# Side-chain swaps in a minibinder against a RelE/ParE family toxin

The starting design was a 79-residue minibinder that laid its third and fourth helices against a helical patch on a bacterial type II toxin-antitoxin system toxin of the RelE/ParE family.

Target sequence: MRVELSAYVEPDLDEIAAYIAADHPARAVSFIDEIAERFKRIGENPRLYQVRPDIRPDMRLAVHGKYLIMFWILVDSVSIERVVHGSRNLVDLAYPEGHTGNA

Starting design: MTKKESLREAKKALKAGDNERTFQLLMSELIKASGNPRARLLDRLLAKEKPKAIAAGDGTNEVSAKTLQRYIDAIEAIQ

Predicted starting complex, target first:
Amino acid sequence: MRVELSAYVEPDLDEIAAYIAADHPARAVSFIDEIAERFKRIGENPRLYQVRPDIRPDMRLAVHGKYLIMFWILVDSVSIERVVHGSRNLVDLAYPEGHTGNA
Amino acid sequence: MTKKESLREAKKALKAGDNERTFQLLMSELIKASGNPRARLLDRLLAKEKPKAIAAGDGTNEVSAKTLQRYIDAIEAIQ
């Protein structure tokens, strides 16, 4: 399936990359490359990932290291909604009002 | 200048203790490579290091040699 990224994904990734680059700029680049490959793999078999209705109806998660990729399956595509550290409150992030940042 | 030549000049400037010239060479190379999304990412990240160096208040207002070497390595590694 085609993979689409929400408007939140780029700022999410920039925040993570900046955090990593404080000590390891080359690792920030390789991390972004890994995440892009993971998006591709999600698009290839999106139904392999369990639904998490406790977070939000039809929301699915993929694990990548300490980070979670939150996504949905649409009619013709997979929509990547967020990329966040696994310690974050996922319910707050799954709903737009939950994005008001106490970063 | 090619990417290889720019990085060689940056390494030479860094070895000579000329951190400001090193920084300028790396920023110039990243601007030339701005068609590459990895280079655009490194551009944004390196650009943040100058304000950090100023805020650190060590009087030099220069990005450290250690940081510059890490960015040389990162730029060299991108395709």
């Amino acid at each position: 399936m085609r993979v689409e990224l929400s408007a939140y994904v780029e700022p999410d990734l920039d925040e993570i990359a900046a955090y990593i680059a404080a000590d390891h700029p080359a690792r920030a680049v390789s991390f972004i490359d890994e995440i892009a490959e993971r998006f591709k793999r999600i698009g290839e078999n999106p139904r392999l990932y369990q639904v998490r209705p406790d977070i939000r109806p039809d929301m699915r998660l993929a694990v990548h290291g300490k980070y979670l990729i939150m996504f949905w399956i649409l009619v013709d595509s997979v929509s990547i909604e967020r990329v966040v550290h696994g310690s974050r409150n996922l319910v707050d992030l799954a709903y737009p009002e939950g994005h008001t940042g106490n970063a | 200048m090619t990417k290889k030549e720019s990085l060689r000049e940056a390494k030479k400037a860094l070895k000579a203790g000329d951190n400001e010239r090193t920084f300028q060479l790396l920023m110039s190379e990243l601007i030339k490579a701005s068609g590459n999304p990895r280079a655009r990412l490194l551009d944004r990240l390196l650009a943040k290091e100058k304000p950090k160096a100023i805020a650190a208040g060590d009087g030099t207002n220069e990005v450290s040699a250690k940081t510059l070497q890490r960015y040389i390595d990162a730029i060299e590694a991108i395709q």

On binder helix 3, Leu41, Leu42 and Leu45 covered a nonpolar stretch of the target, while Arg38 and Arg44 formed salt bridges with target Asp33 and Asp14. From helix 4, Arg70, Tyr71 and Ala74 gathered around target Pro25. Every structure here, like every gain, loss or tie, is a computational estimate rather than a measurement. Each variant was built on the working design, the best one up to that point, and compared with it.

## Leucine 41 to methionine, alanine 74 to proline

Binder Leu41 rested against target Val29 and Ile32, and Ala74 against target Pro25 and Ala26. Swapping both greatly impaired predicted binding. The variant could not be placed reliably on the target. Proline lacks the backbone NH a helix needs, making it the natural suspect, though methionine may have contributed.

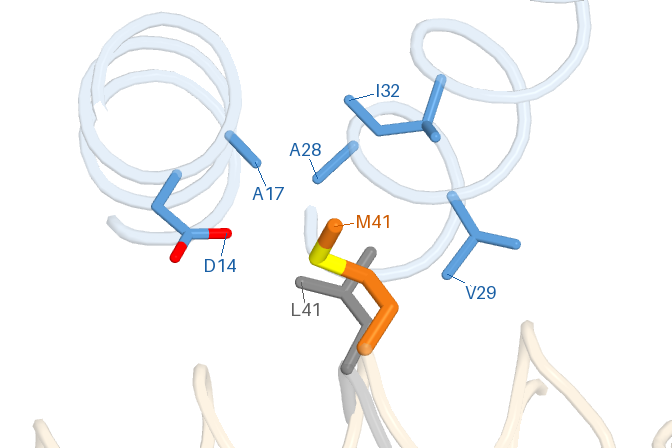
Leucine 41 to methionine near target Val29 and Ile32, with the old side chain gray, the new one orange and target residues blue. Here and below, any dashes link polar atoms that lie close in one sampled model; the discussion ignores those that don't recur across predictions.

## Alanine 74 to asparagine, isoleucine 78 to leucine

Binder Ala74 lay against target Pro25 and Ala26, while Ile78, in the terminal loop, only grazed target Val29. Set against the working design, this variant was far inferior in predicted binding. No trustworthy complex emerged. Asparagine may be too large and polar for that close fit, but the swaps cannot be separated.

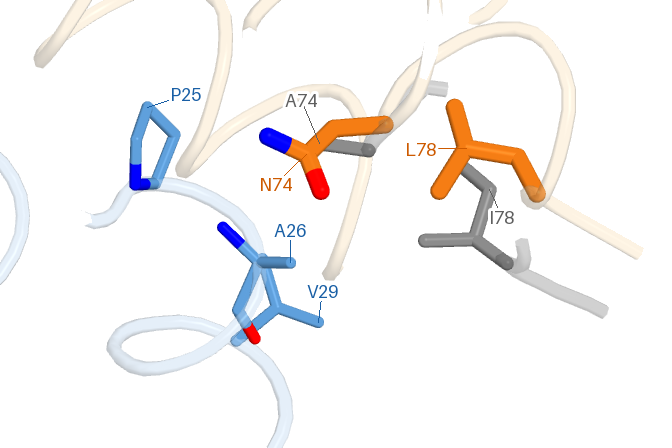
Alanine 74 to asparagine and isoleucine 78 to leucine, with target Pro25, Ala26 and Val29.

## Leucine 42 to tyrosine, leucine 45 to phenylalanine

Binder Leu42 touched target Val29, and Leu45 covered target Ala17, Ala18 and Ala21. The aromatic pair was computed to reduce affinity sharply. Its position on the target was uncertain; perhaps one or both rigid rings fitted this surface less well than leucine.

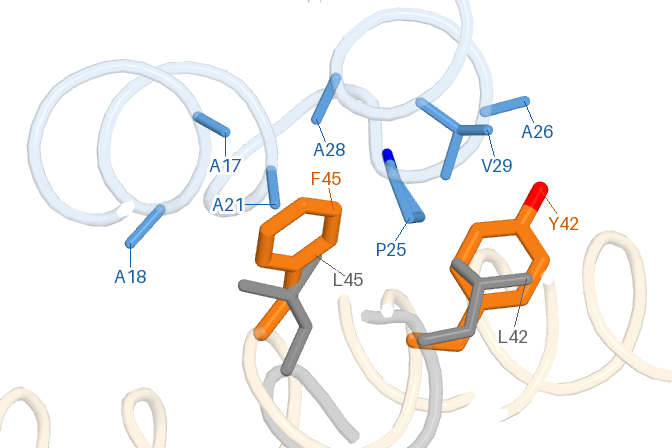
Leucine 42 to tyrosine and leucine 45 to phenylalanine, with target Ala17, Ala18, Ala21 and Val29.

## Arginine 38 to tyrosine

Binder Arg38 leaned on target Val29 and paired with target Asp33. For this swap, predicted binding showed a large loss, and no dependable binding mode remained. Neutral tyrosine cannot form a salt bridge, which probably explains the cost.

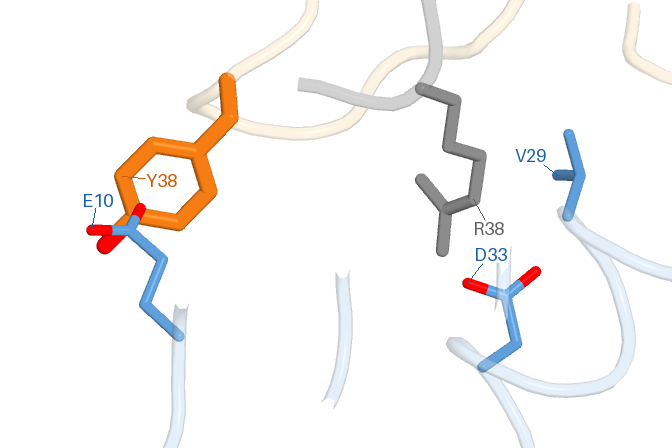
Arginine 38 to tyrosine, laid onto the earlier design's pose, with target Val29 and Asp33.

## Alanine 74 to phenylalanine

Here binder Ala74, which met target Pro25 and Ala26, was changed alone. The swap severely weakened predicted binding and left the placement unresolved. Phenylalanine is nonpolar and tolerates helices, so its bulk was the likely problem.

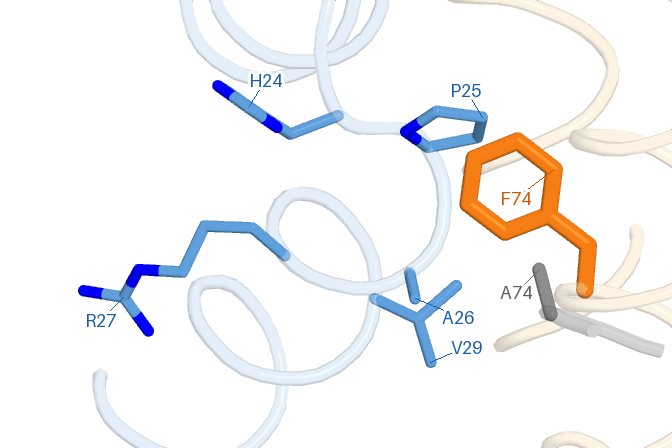
Alanine 74 to phenylalanine, laid onto the earlier design's pose, with target Pro25, Ala26 and Val29.

## Leucine 42 to tyrosine, aspartate 73 to glutamate

Binder Leu42 contacted target Val29, whereas Asp73 on helix 4 had no lasting target contact. Compared with the working design, the variant was predicted to bind far worse. It found no convincing position. The conservative glutamate swap seems the less likely cause, although tyrosine was not tested alone.

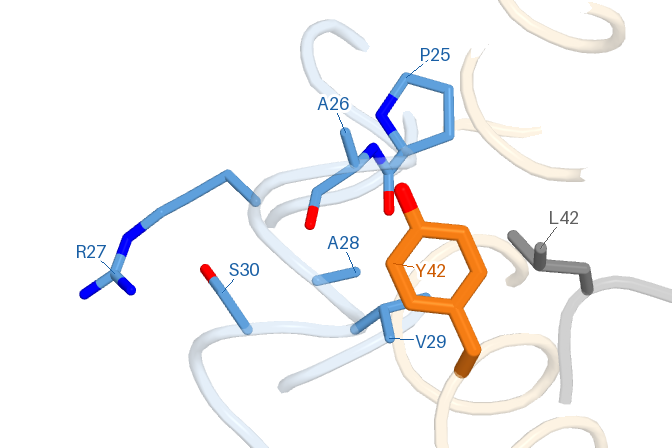
Leucine 42 to tyrosine, laid onto the earlier design's pose, with target Pro25, Ala26 and Val29.

## Lysine 4 to glutamate

Binder Lys4, near the start of helix 1, had no persistent contact with the target. Reversing its charge was predicted to enhance affinity, and Glu4 was carried forward. It made no persistent contact either, so the interface does not explain the gain. A negative charge near a helix's amino terminus often stabilizes it, which may have helped.

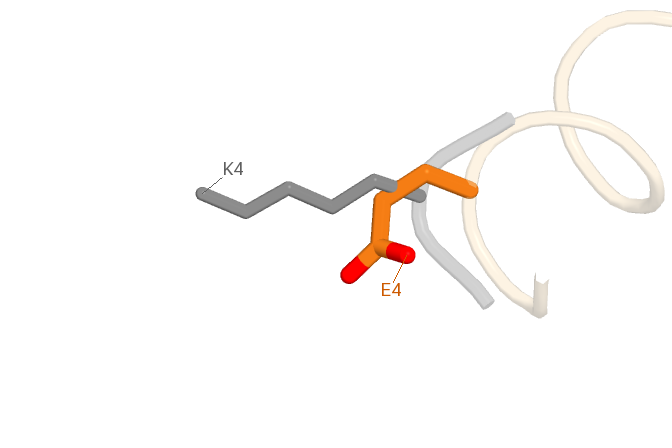
Lysine 4 to glutamate, with no target residue close enough to be drawn.

## Leucine 42 to isoleucine, arginine 44 to tyrosine

Binder Leu42 sat against target Val29, and Arg44 formed the salt bridge to target Asp14. The result in modelled binding was a large loss, with no reliable complex. Removing the charge could account for it, as could isoleucine, whose branch next to the backbone changes how it fits.

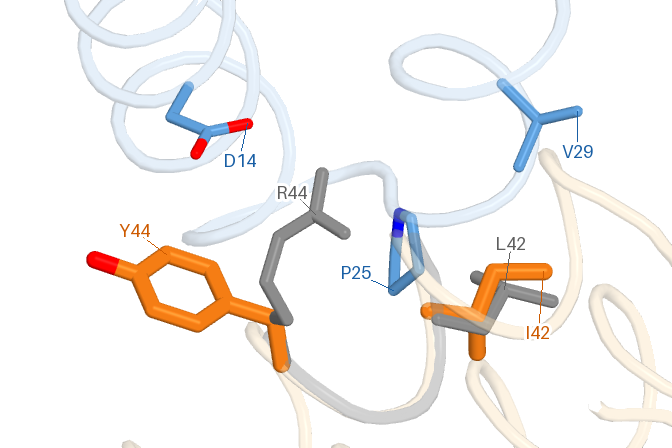
Leucine 42 to isoleucine and arginine 44 to tyrosine, laid onto the earlier design's pose, with target Asp14, Pro25 and Val29.

## Isoleucine 78 to alanine

Binder Ile78 only brushed target Val29. Trimming it to alanine greatly impaired predicted binding, and the variant could not be positioned with confidence. So slight a contact does not explain this; the side chain may instead have supported the binder's own fold.

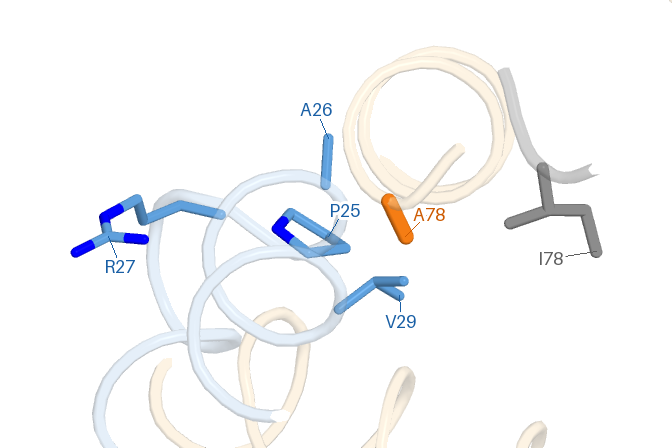
Isoleucine 78 to alanine, laid onto the earlier design's pose, with target Pro25, Ala26 and Val29.

## Arginine 38 to tyrosine, leucine 42 to tyrosine

Both binder residues touched target Val29, and Arg38 also paired with target Asp33. Next to the working design, the double tyrosine variant was far inferior in computed binding. Its placement was uncertain. The swap at 38 had been very costly alone, so this said little about position 42.

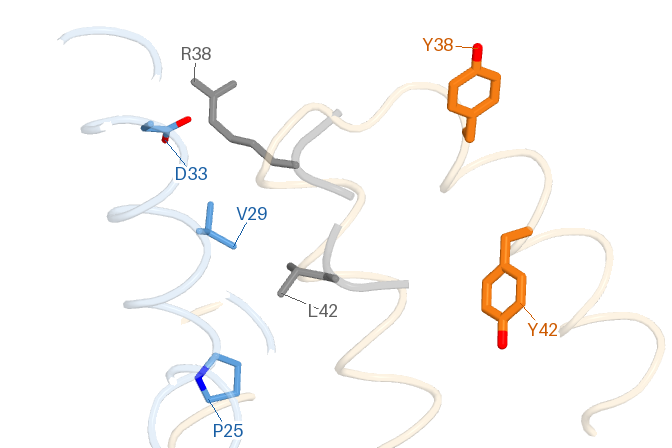
Arginine 38 and leucine 42 each changed to tyrosine, laid onto the earlier design's pose, with target Pro25, Val29 and Asp33.

## Aspartate 43 to tyrosine, lysine 48 to arginine

On binder helix 3, Asp43 had no sustained target contact, and Lys48 just reached target Asp14 and Ala18. The pair was predicted to raise affinity, and both swaps joined Glu4 in the working design. Arg48 now settled against target Ala18, while Tyr43 stayed out of the interface. Arginine's broad, flat end may cover that alanine better, but losing a negative charge near an acidic patch could also have helped.

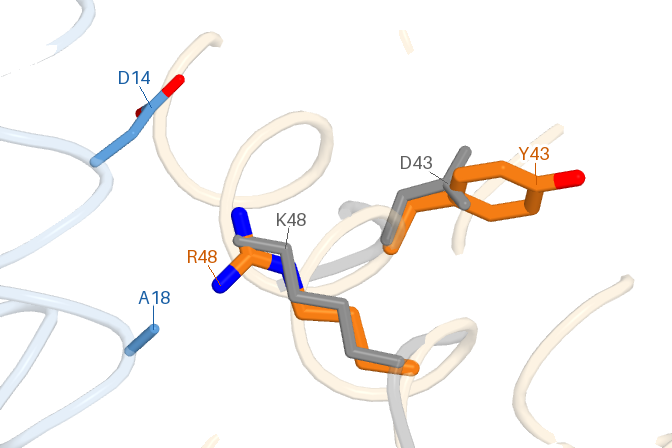
Lysine 48 to arginine and aspartate 43 to tyrosine, with target Asp14 and Ala18.

## Leucine 42 to alanine, arginine 48 to leucine

Binder Leu42 lay on target Val29, and the new Arg48 on target Ala18. Modelled binding for this variant fell far below that of the working design. No credible arrangement was found. Both swaps shortened contacting side chains and one removed a positive charge, so either could have been responsible.

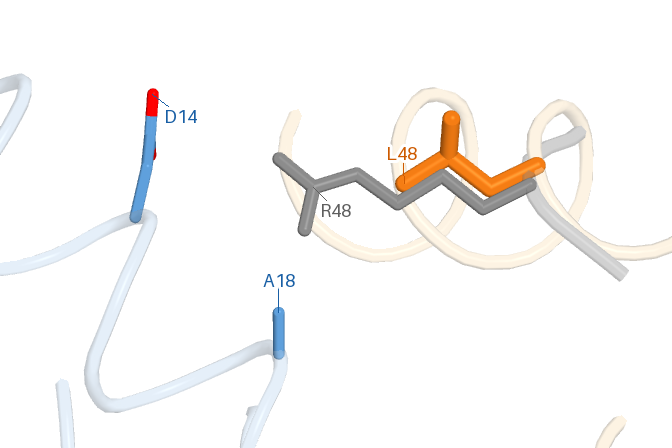
Arginine 48 to leucine, with target Asp14 and Ala18.

## Proline 51 to lysine, arginine 70 to asparagine

Binder Pro51, in helix 3, made no regular target contact. Arg70 hydrogen-bonded to the backbone of target Asp23 and rested against both that residue and Pro25. Together the swaps improved predicted binding, and both were kept.

Asn70 preserved the hydrogen bond and the Pro25 contact but no longer lay against Asp23. Lys51 stayed clear of the target, and binder Leu42 gained a contact with target Pro25. The shorter side chain at 70 may have allowed closer seating, or removing proline may have steadied helix 3.

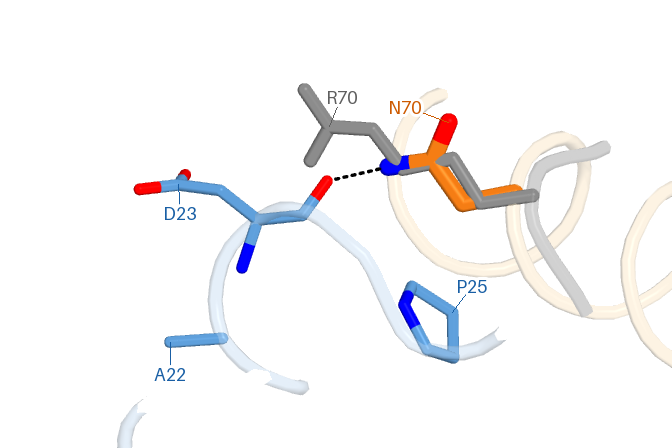
Arginine 70 to asparagine, with target Ala22, Asp23 and Pro25.

## Leucine 41 to methionine, leucine 45 to valine

Binder Leu41 met target Val29 and Ile32, and Leu45 spanned target Ala17, Ala18 and Ala21. Against the working design, this variant's predicted binding was much poorer. It had no well-defined placement. Valine is shorter and less suited to helices, and methionine is more flexible, so either might have loosened the nonpolar center.

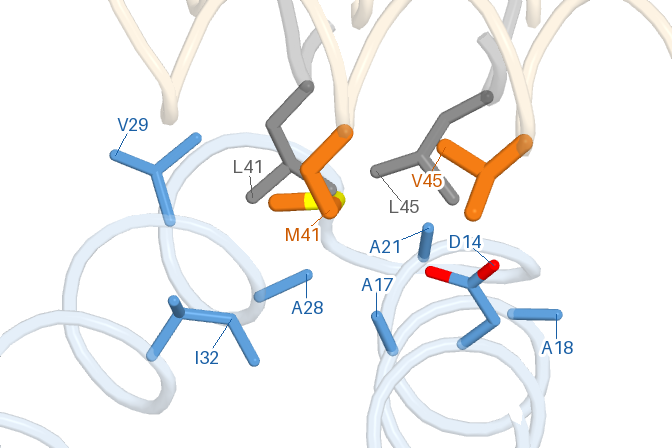
Leucine 41 to methionine and leucine 45 to valine, with target Ala17, Ala18, Ala21, Val29 and Ile32.

## Arginine 38 to tyrosine in the updated design

Binder Arg38 still touched target Val29 and formed its salt bridge with target Asp33. Tyrosine was again predicted to reduce affinity heavily. This time the complex could be modelled, with Tyr38 lying against both residues and hydrogen-bonding to Asp33. A neutral hydrogen bond was apparently a poor substitute for the charge pair.

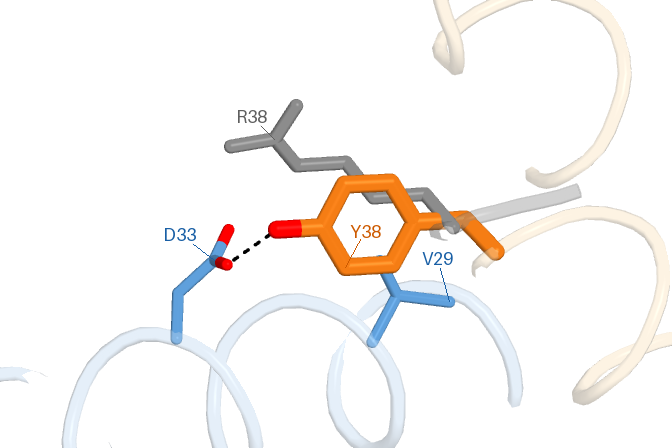
Arginine 38 to tyrosine, with target Val29 and Asp33.

## Arginine 44 to histidine, asparagine 70 to glutamate

Binder Arg44 paired with target Asp14, while Asn70 bonded to the backbone of target Asp23 and touched Pro25. The outcome was a loss in predicted binding, though milder than the earlier ones. His44 only grazed Asp14, and Glu70 kept the Pro25 contact without the hydrogen bond. Histidine is short and mostly neutral, and charged glutamate cannot donate to a backbone carbonyl, so both plausibly contributed.

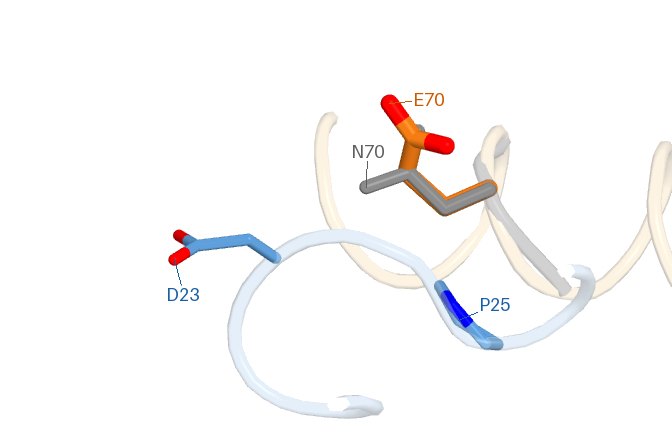
Asparagine 70 to glutamate, with target Asp23 and Pro25.

## Isoleucine 78 to valine

Binder Ile78 had only its glancing contact with target Val29. Valine left predicted binding about the same, and the working design kept isoleucine. Val78 had no stable target contact, suggesting that touching Val29 mattered little. Valine may preserve internal support that alanine could not, although the two were tested in different working designs.

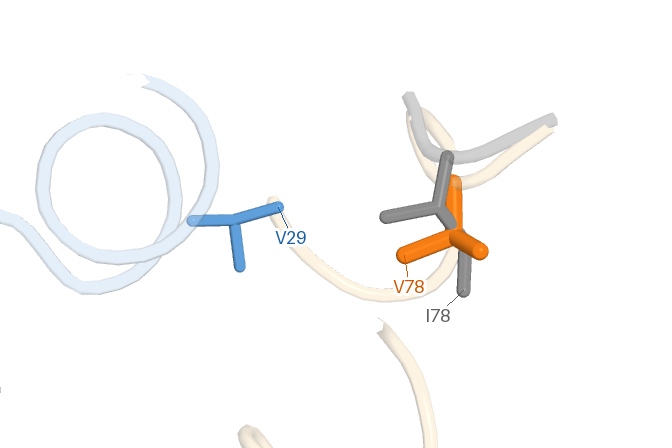
Isoleucine 78 to valine, with target Val29.

## The final design and what the target wants

The best design carried lysine 4 to glutamate, aspartate 43 to tyrosine, lysine 48 to arginine, proline 51 to lysine and arginine 70 to asparagine. It was predicted to bind far better than the start, with a confidently modelled interface.

Final design: MTKEESLREAKKALKAGDNERTFQLLMSELIKASGNPRARLLYRLLAREKKKAIAAGDGTNEVSAKTLQNYIDAIEAIQ

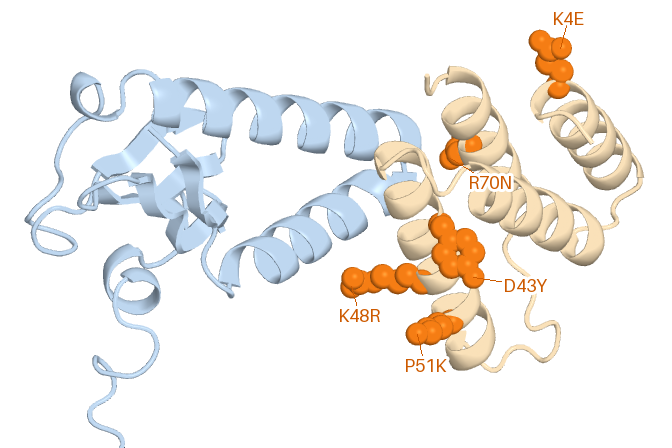
The final complex, with the target pale blue, the binder pale orange and side chains that differ from the start as orange spheres.

The predictions favor leucines at binder positions 41, 42 and 45, covering target Ala17, Ala18, Ala21, Pro25, Val29 and Ile32. Every variant that altered them fared far worse, though always with a second swap present. Around this center, they favor arginines at binder 38 and 44 for target Asp33 and Asp14, with the clearest evidence at 38, and arginine at 48 over target Ala18.

On binder helix 4, the modelled preference is for a hydrogen-bond donor such as asparagine at 70, facing the backbone of target Asp23, and a small alanine at 74 against target Pro25 and Ala26. Binder Tyr71 also rested on Pro25 but was never varied. Away from the interface, Glu4 helped by itself, whereas Tyr43 and Lys51 arrived only in pairs.

The predictions argue against neutralizing the salt-bridging arginines, reshaping the central leucines, placing an acid at binder 70, enlarging 74 or cutting 78 back to alanine.